A nanobody against a BolA family transcriptional regulator

The starting design is a 120-residue nanobody set against the strands, a helix and the C-terminal tail of a BolA family transcriptional regulator from Gammaproteobacteria. All structures and binding effects here are inferred by computation, not measured.

Target sequence: MNSEEITHLIKSGISDAEIHVSSEDNIHFEAIVVSNSFIGKRSIQRHQMIYQCLGDSMGNEIHALTISTYTLDEYSNLRPLK

Starting design: EVQLLESGGGEVQPGGSLRLSCAASGFTFSNNIMSWYRQAPGKQREWVSVILSSGSTDYAESVKGRFTISRDNAKNTLYLQMSSLRAEDTAVYYCAKEVLRGGNFLENYWGQGTLVTVKP

A model of the two together, with the target as the first chain:
């Protein structure tokens, strides 16, 4: 399982999402997901939406996944460090 | 190596229009979030607009309805169409490739900037 495959799974389930998945070792993955489908949802609900996209792959082929979620407004309010 | 080169800045009268371009290289342009920032003399750099790889866009309130961000993935080029320019739009405009790191912060790659001057 690689970052591109994870990206495809999430995109298939949250079709409006901007998705960036990275890993230096193909074992520990970081996923950043921007979607207005997250409006009105708390973090645990957003993570559940993403886990539903991954289905059985989570726990079988994907062992370590860190997830950051944003609506577009939340993303636009982030500030660069420099 | 990521490289971003802005162009299209210059002097313009109030109410005028300019189109900024940003030529990008060293990364897969179509897969990345791109944005424009600006810095007026003596002020902090401020966000202007963002475009996602999907084409979705957002704008700072001060520029909504006057500025349009766009991208041409075939040319690896980001654009900012500026209309109805005002004196307060005078600034150096920066193209950015946005990189989101853990902890919810951005470590952007920046261009060198292009100066836009709106004459009084």
């Amino acid at each position: 399982m690689n970052s591109e495959e994870i990206t495809h799974l999430i995109k298939s389930g949250i079709s409006d999402a901007e998705i960036h998945v990275s890993s230096e070792d193909n074992i520990h993955f970081e996923a950043i997901v921007v979607s207005n489908s997250f409006i009105g949802k708390r973090s645990i609900q957003r993570h559940q939406m993403i886990y539903q996209c991954l289905g059985d792959s989570m726990g079988n082929e994907i062992h370590a996944l860190t997830i950051s979620t944003y609506t577009l407004d939340e993303y636009s309010n982030l500030r660069p460090l420099k | 190596e990521v490289q971003l080169l802005e162009s299209g800045g210059g002097e313009v009268q109030p109410g005028g229009s300019l189109r900024l371009s940003c030529a990008a290289s060293g990364f897969t342009f179509s897969n990345n979030i791109m944005s424009w920032y600006r810095q007026a003399p003596g002020k902090q750099r401020e966000w202007v607009s963002v475009i996602l790889s999907s084409g979705s866009t957002d704008y700072a309130e001060s520029v909504k309805g006057r500025f349009t961000i766009s991208r041409d993935n075939a040319k690896n080029t980001l654009y900012l169409q500026m209309s109805s320019l005002r004196a307060e739009d005078t600034a150096v405009y920066y193209c950015a490739k946005e990189v989101l790191r853990g902890g919810n912060f951005l470590e952007n790659y920046w261009g060198q900037g292009t100066l836009v001057t709106v004459k009084p």

Numbering is sequential along each chain rather than by an antibody scheme. The binder's CDR1 and CDR2 loops gather around target Glu18, while CDR3 covers target Ile32, Tyr70 and Tyr75 and follows the tail from Leu78 to Leu81. Binder framework residues Tyr37 and Trp110 meet target Pro80. Every substitution is made in the best binder so far, the incumbent.

The first mutant carries p.Ser54Thr in CDR2, where serine makes a backbone hydrogen bond to target Glu18. It is predicted to bind more tightly and becomes the incumbent. Threonine keeps the bond and also rests against the glutamate, probably through its extra methyl group.

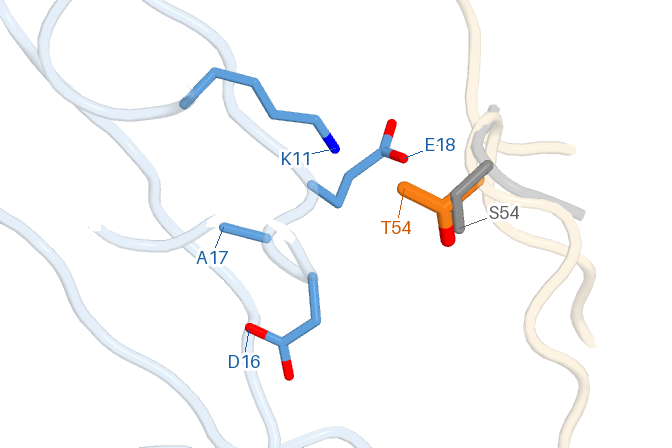
The p.Ser54Thr site, with the old side chain gray, the new one orange, and target Lys11, Asp16, Ala17 and Glu18 blue. In every panel, a dashed line is a polar contact in that particular model; a bond that most other predictions lack is treated as absent in the text.

In CDR3, p.Asn108Ser shortens an asparagine that only grazes target Pro80. The result is a large predicted loss. No reliable pose emerges, and so faint an original contact does not explain the effect.

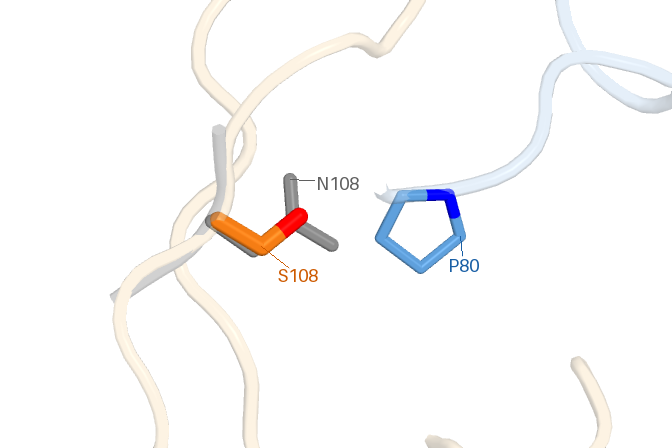
The p.Asn108Ser mutant laid onto the earlier pose, beside target Pro80.

Next, p.Ser53Ile accompanies p.Asn104Thr. Ser53 hydrogen-bonds to target Glu18 through backbone and side chain, while Asn104 bonds to target Tyr70 and touches target Leu78. This mutant is expected to be a much weaker binder. It cannot be placed with confidence. Losing the serine hydroxyl is a plausible cause, but either substitution could be responsible.

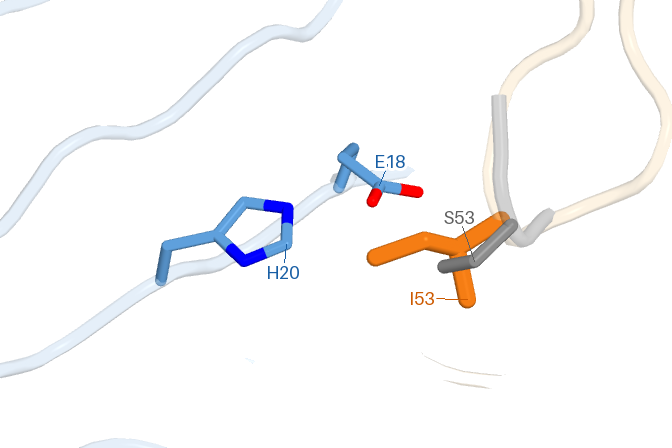
The p.Ser53Ile site overlaid on the earlier pose, with target Glu18 and His20.

The same partners of target Glu18 and Tyr70 then receive p.Ser53Thr and p.Asn104Asp. Predicted binding is essentially unchanged, and the incumbent stays. Both new residues preserve the hydrogen bonds, suggesting that these positions tolerate replacements with similar bonding geometry.

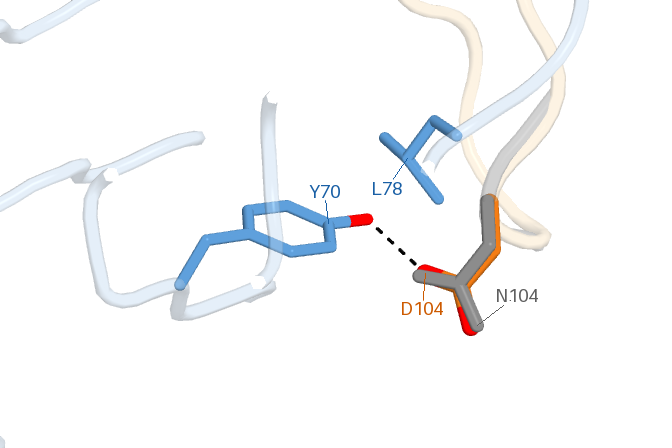
The p.Asn104Asp site with target Tyr70 and Leu78.

Substitution p.Leu106Asn replaces a CDR3 leucine that nestles among target Tyr75, Leu78, Arg79 and Pro80 and pairs its backbone with that of target Leu81. It is predicted to weaken binding. Asparagine holds no lasting contact, and the pose shifts, taking binder Tyr37 from target Pro80 to Arg79. A polar amide probably suits this largely nonpolar recess poorly.

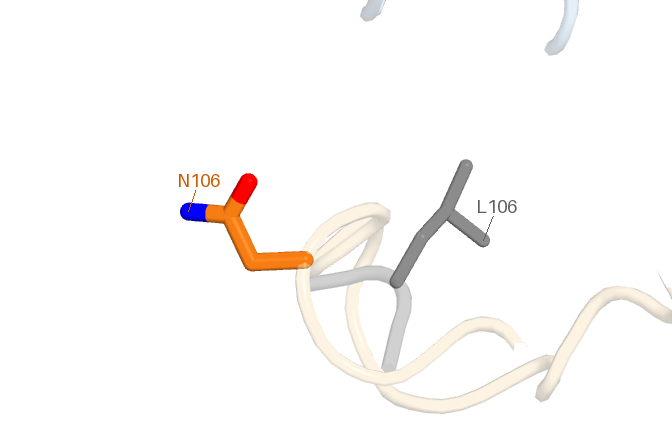
The p.Leu106Asn site, with the old binder laid onto the new pose.

Another mutant combines p.Asp58Leu and p.Glu107Val. Asp58 in CDR2 faces the target helix, touching Leu72 and hydrogen-bonding to Ser76 near the like-charged Asp73; binder Glu107 merely brushes target Leu81. The pair is far inferior by the score. Leu58 retains only the contact with target Leu72, Val107 has no stable partner, and the binder moves. The lost hydrogen bond may outweigh any relief of repulsion, though the two effects cannot be separated.

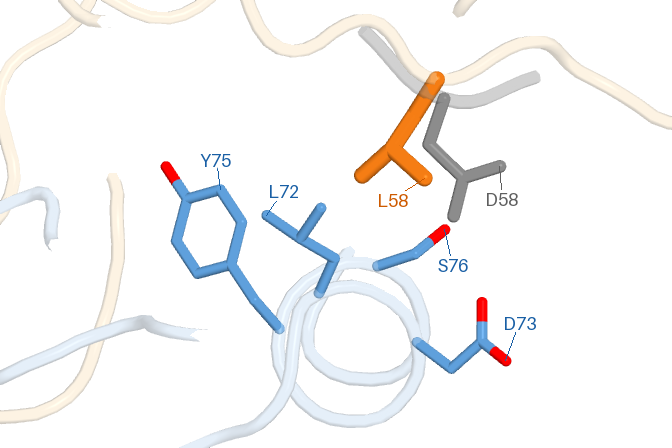
The p.Asp58Leu site with target Leu72, Asp73, Tyr75 and Ser76.

With p.Val50Tyr, an aromatic ring replaces a CDR2 valine that scarcely reaches target Tyr75 and Ser76. The mutant is predicted to bind much more weakly. Tyrosine contacts both and target Arg79, and hydrogen-bonds to the serine, but binder Tyr37, Asp58 and Phe105 lose their packing against target Pro80, Leu72 and Leu81, respectively. The added bulk seems to buy local contact at the expense of the wider fit.

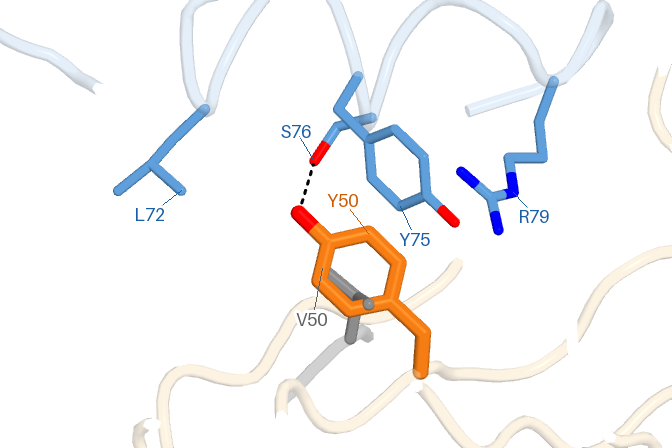
The p.Val50Tyr site with target Leu72, Tyr75, Ser76 and Arg79.

Substitutions p.Gly102Lys and p.Leu106Ile alter a CDR3 glycine whose backbone bonds to target Glu30, and the leucine that holds the target tail. A large predicted loss follows. Lysine lies against target Glu30 without that bond, while isoleucine loses target Pro80 and the backbone pairing with target Leu81. Disturbance at either site could contribute.

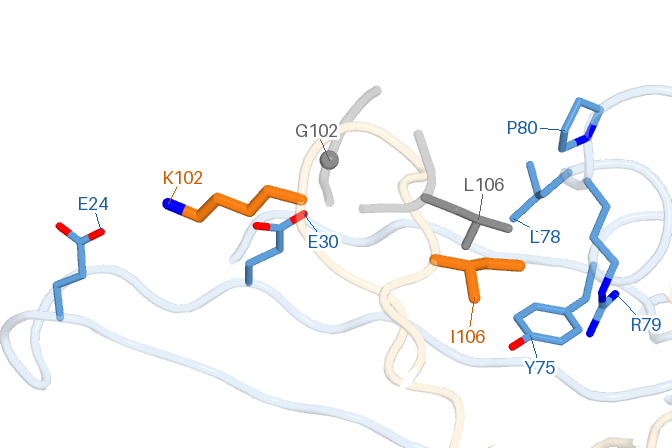
The p.Gly102Lys and p.Leu106Ile sites with target residues including Glu30, Tyr75, Leu78 and Pro80.

In p.Phe105Gly, CDR3 gives up a ring that leans on target Leu81. This is predicted to weaken binding greatly. Glycine makes no persistent contact; it removes nonpolar surface and may also loosen the loop beside binder Leu106.

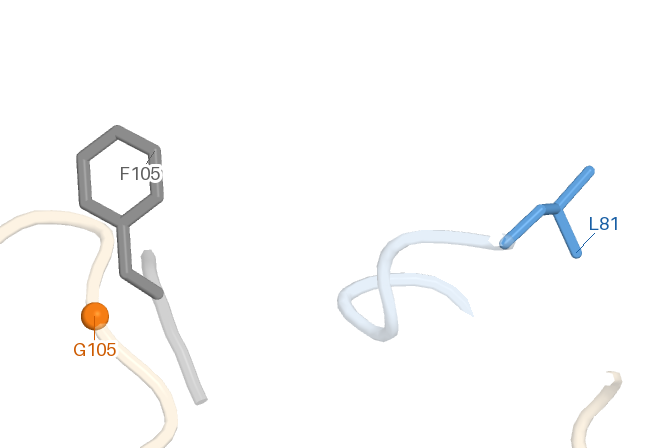
The p.Phe105Gly site with target Leu81.

Substitution p.Leu100Pro changes a CDR3 residue lying against target Ile32, Tyr70, Tyr75 and Leu78. It brings a predicted gain and joins p.Ser54Thr in the incumbent. Proline touches only target Ile32 and Tyr75, but binder Leu106 adds a backbone bond with target Arg79, and binder Asn108 and Trp110 settle against target Pro80 and Lys82, respectively. Proline's constrained backbone may shape the loop to fit the tail.

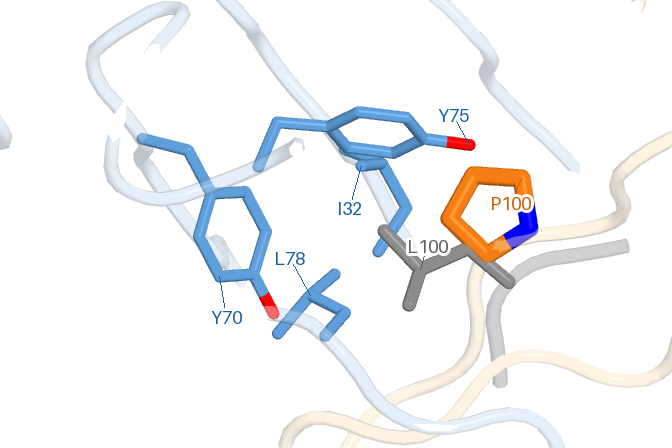
The p.Leu100Pro site with target Ile32, Tyr70, Tyr75 and Leu78.

In CDR2, p.Thr57Trp enlarges a residue in marginal contact with target Leu72. The mutant is about level by the score and is not retained. Tryptophan remains just as peripheral, so its extra surface apparently goes unused.

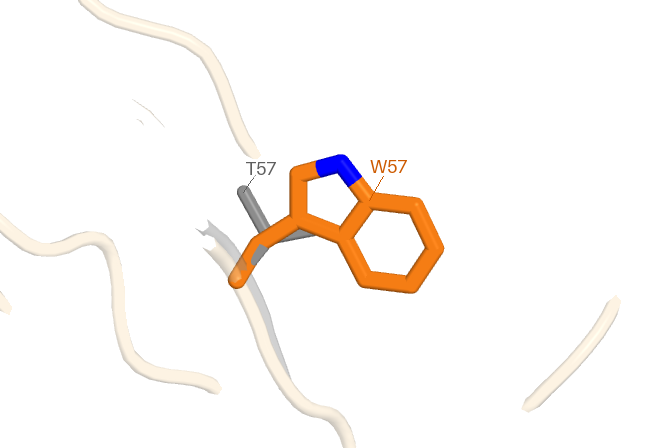
A close view of p.Thr57Trp.

Now p.Leu106Ile appears alone, at the leucine that contacts target Tyr75 and the tail and pairs with the backbone of target Arg79 and Leu81. The mutant is expected to be a weaker binder. Isoleucine keeps only target Tyr75 and Leu78, and binder Trp110 loses target Pro80 and Lys82. Hydrophobicity alone seems insufficient: branching next to the backbone probably disturbs the pairing.

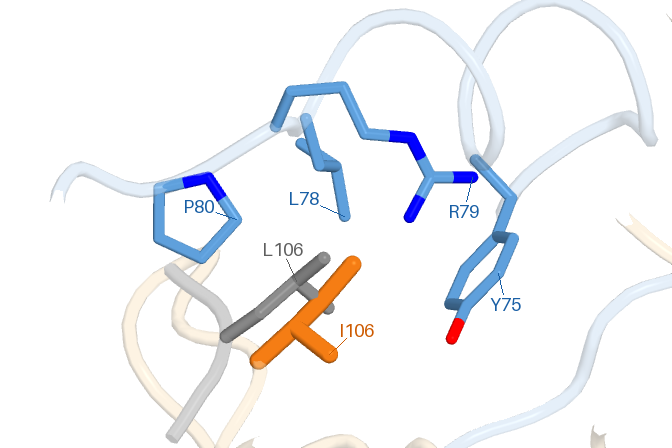
The p.Leu106Ile site with target Tyr75, Leu78, Arg79 and Pro80.

Pairing p.Gly102Leu with p.Leu106Ile again changes the glycine bonded to target Glu30 and the leucine against the tail. This mutant is inferior to the incumbent by the score. Leu102 reaches target Glu30, Ile32 and Thr66, but Ile106 lacks the backbone bonds to the tail. The new packing apparently fails to offset the cost of isoleucine.

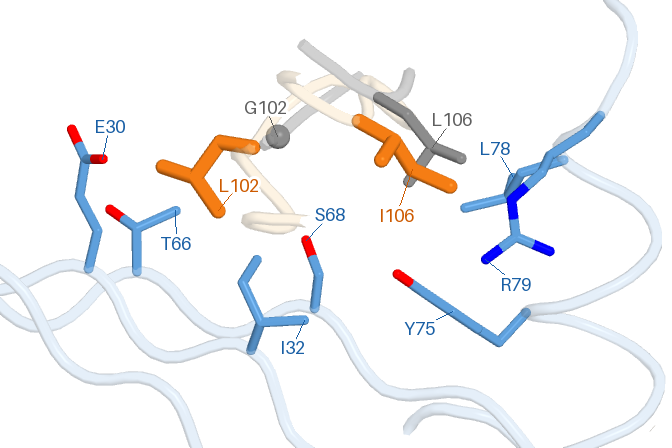
The p.Gly102Leu and p.Leu106Ile sites with target residues including Glu30, Ile32, Thr66, Tyr75 and Leu78.

Substitutions p.Ile33Leu and p.Asp58Asn come together. Ile33 in CDR1 touches target Glu18, His20 and Tyr75, while Asp58 bonds to target Ser76 near target Asp73. The mutant is predicted to bind more weakly. Leucine keeps the same partners and asparagine adds a hydrogen bond to target Asp73, yet binder Thr54 loses its hold on target Glu18. That loss may explain the result, though neither substitution can be singled out.

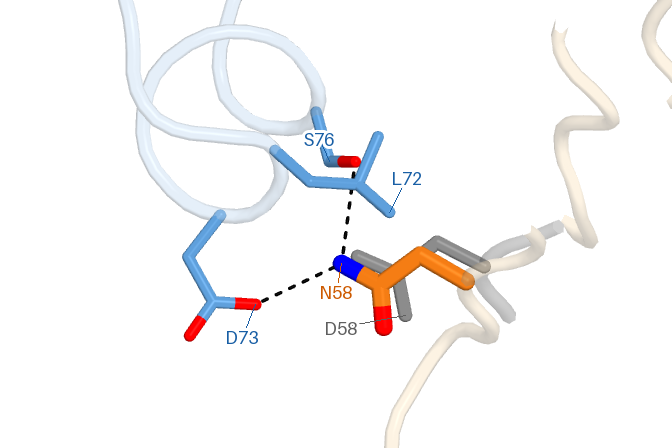
The p.Asp58Asn site with target Leu72, Asp73 and Ser76.

In CDR1, p.Asn31Ser trims a residue at the fringe of target Glu18 and His20. Predicted binding hardly moves, leaving the incumbent in place. Serine is equally peripheral, suggesting that neither side chain contributes much.

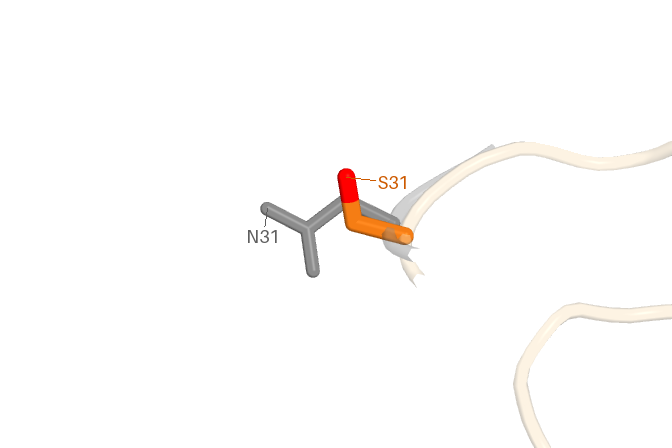
A close view of p.Asn31Ser.

Within CDR3, p.Glu98Asp shortens an acid hydrogen-bonded to target Tyr75, and p.Gly102Gln replaces the glycine bonded to target Glu30. The pair is predicted to strengthen binding, and both enter the incumbent. Asp98 keeps its bond and also lies against the tyrosine. Gln102 trades the backbone bond for contact with target Glu30 and Thr66 and hydrogen bonds to target Ser68 and the backbone of target Ala31. A long, neutral amide plausibly suits this polar strand surface, but neither substitution is tested alone.

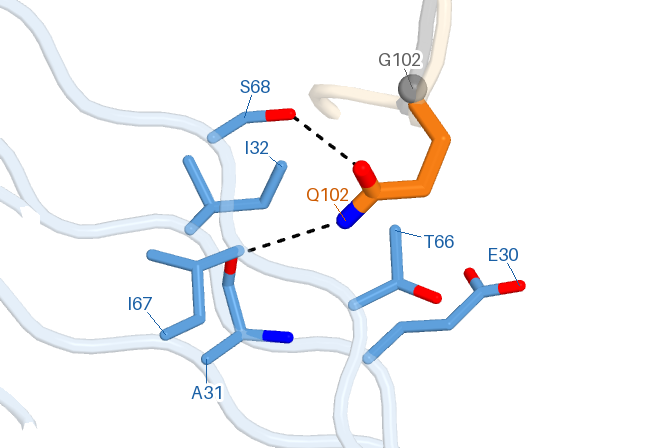
The p.Gly102Gln site with target residues including Glu30, Ala31, Thr66 and Ser68.

With p.Phe105Leu, an aliphatic side chain replaces the ring against target Leu81. The mutant is predicted to bind about as tightly, and phenylalanine stays. Leucine preserves the contact amid some rearrangement nearby. Set beside the glycine mutant, this suggests that the position needs nonpolar bulk but not aromaticity.

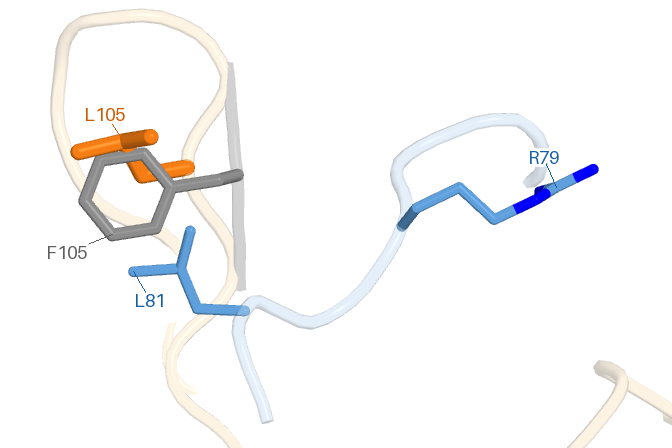
The p.Phe105Leu site with target Arg79 and Leu81.

The best design overall carries p.Ser54Thr, p.Glu98Asp, p.Leu100Pro and p.Gly102Gln. It is predicted to bind much more tightly than the starting design, with a confidently modelled interface.

Final design: EVQLLESGGGEVQPGGSLRLSCAASGFTFSNNIMSWYRQAPGKQREWVSVILSTGSTDYAESVKGRFTISRDNAKNTLYLQMSSLRAEDTAVYYCAKDVPRQGNFLENYWGQGTLVTVKP

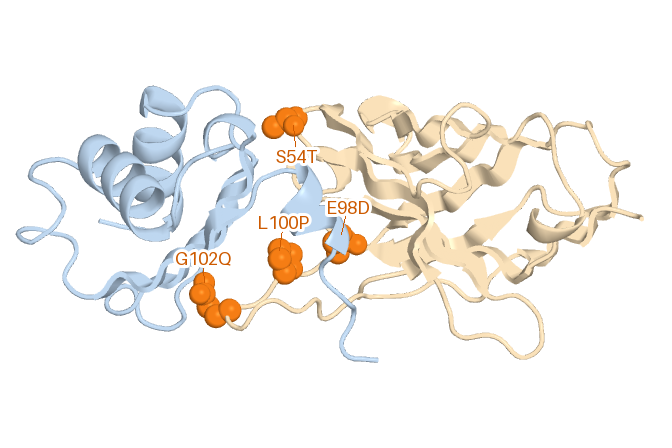
The final complex, with the target pale blue, the binder pale orange and side chains that differ from the start as orange spheres.

The predictions favor a binder that holds the target tail, with leucine at 106 pairing along its backbone, a sizeable nonpolar residue at 105, Asn108 retained, and Tyr37 and Trp110 against target Pro80. Elsewhere in CDR3 they favor proline at 100, aspartate at 98 together with glutamine at 102, and a hydrogen-bonding partner for target Tyr70 at 104. In CDR2, the preferred arrangement offers target Glu18 a small hydroxyl residue at 53 and threonine at 54, and keeps Asp58 bonded to target Ser76, with Ile33 retained in CDR1.

They disfavor asparagine or isoleucine at binder position 106, glycine at 105 and tyrosine at 50. New contacts deserve caution when they displace existing ones: every mutant in which binder Trp47 gains target Arg79 while binder Tyr37 loses target Pro80 is a predicted loss.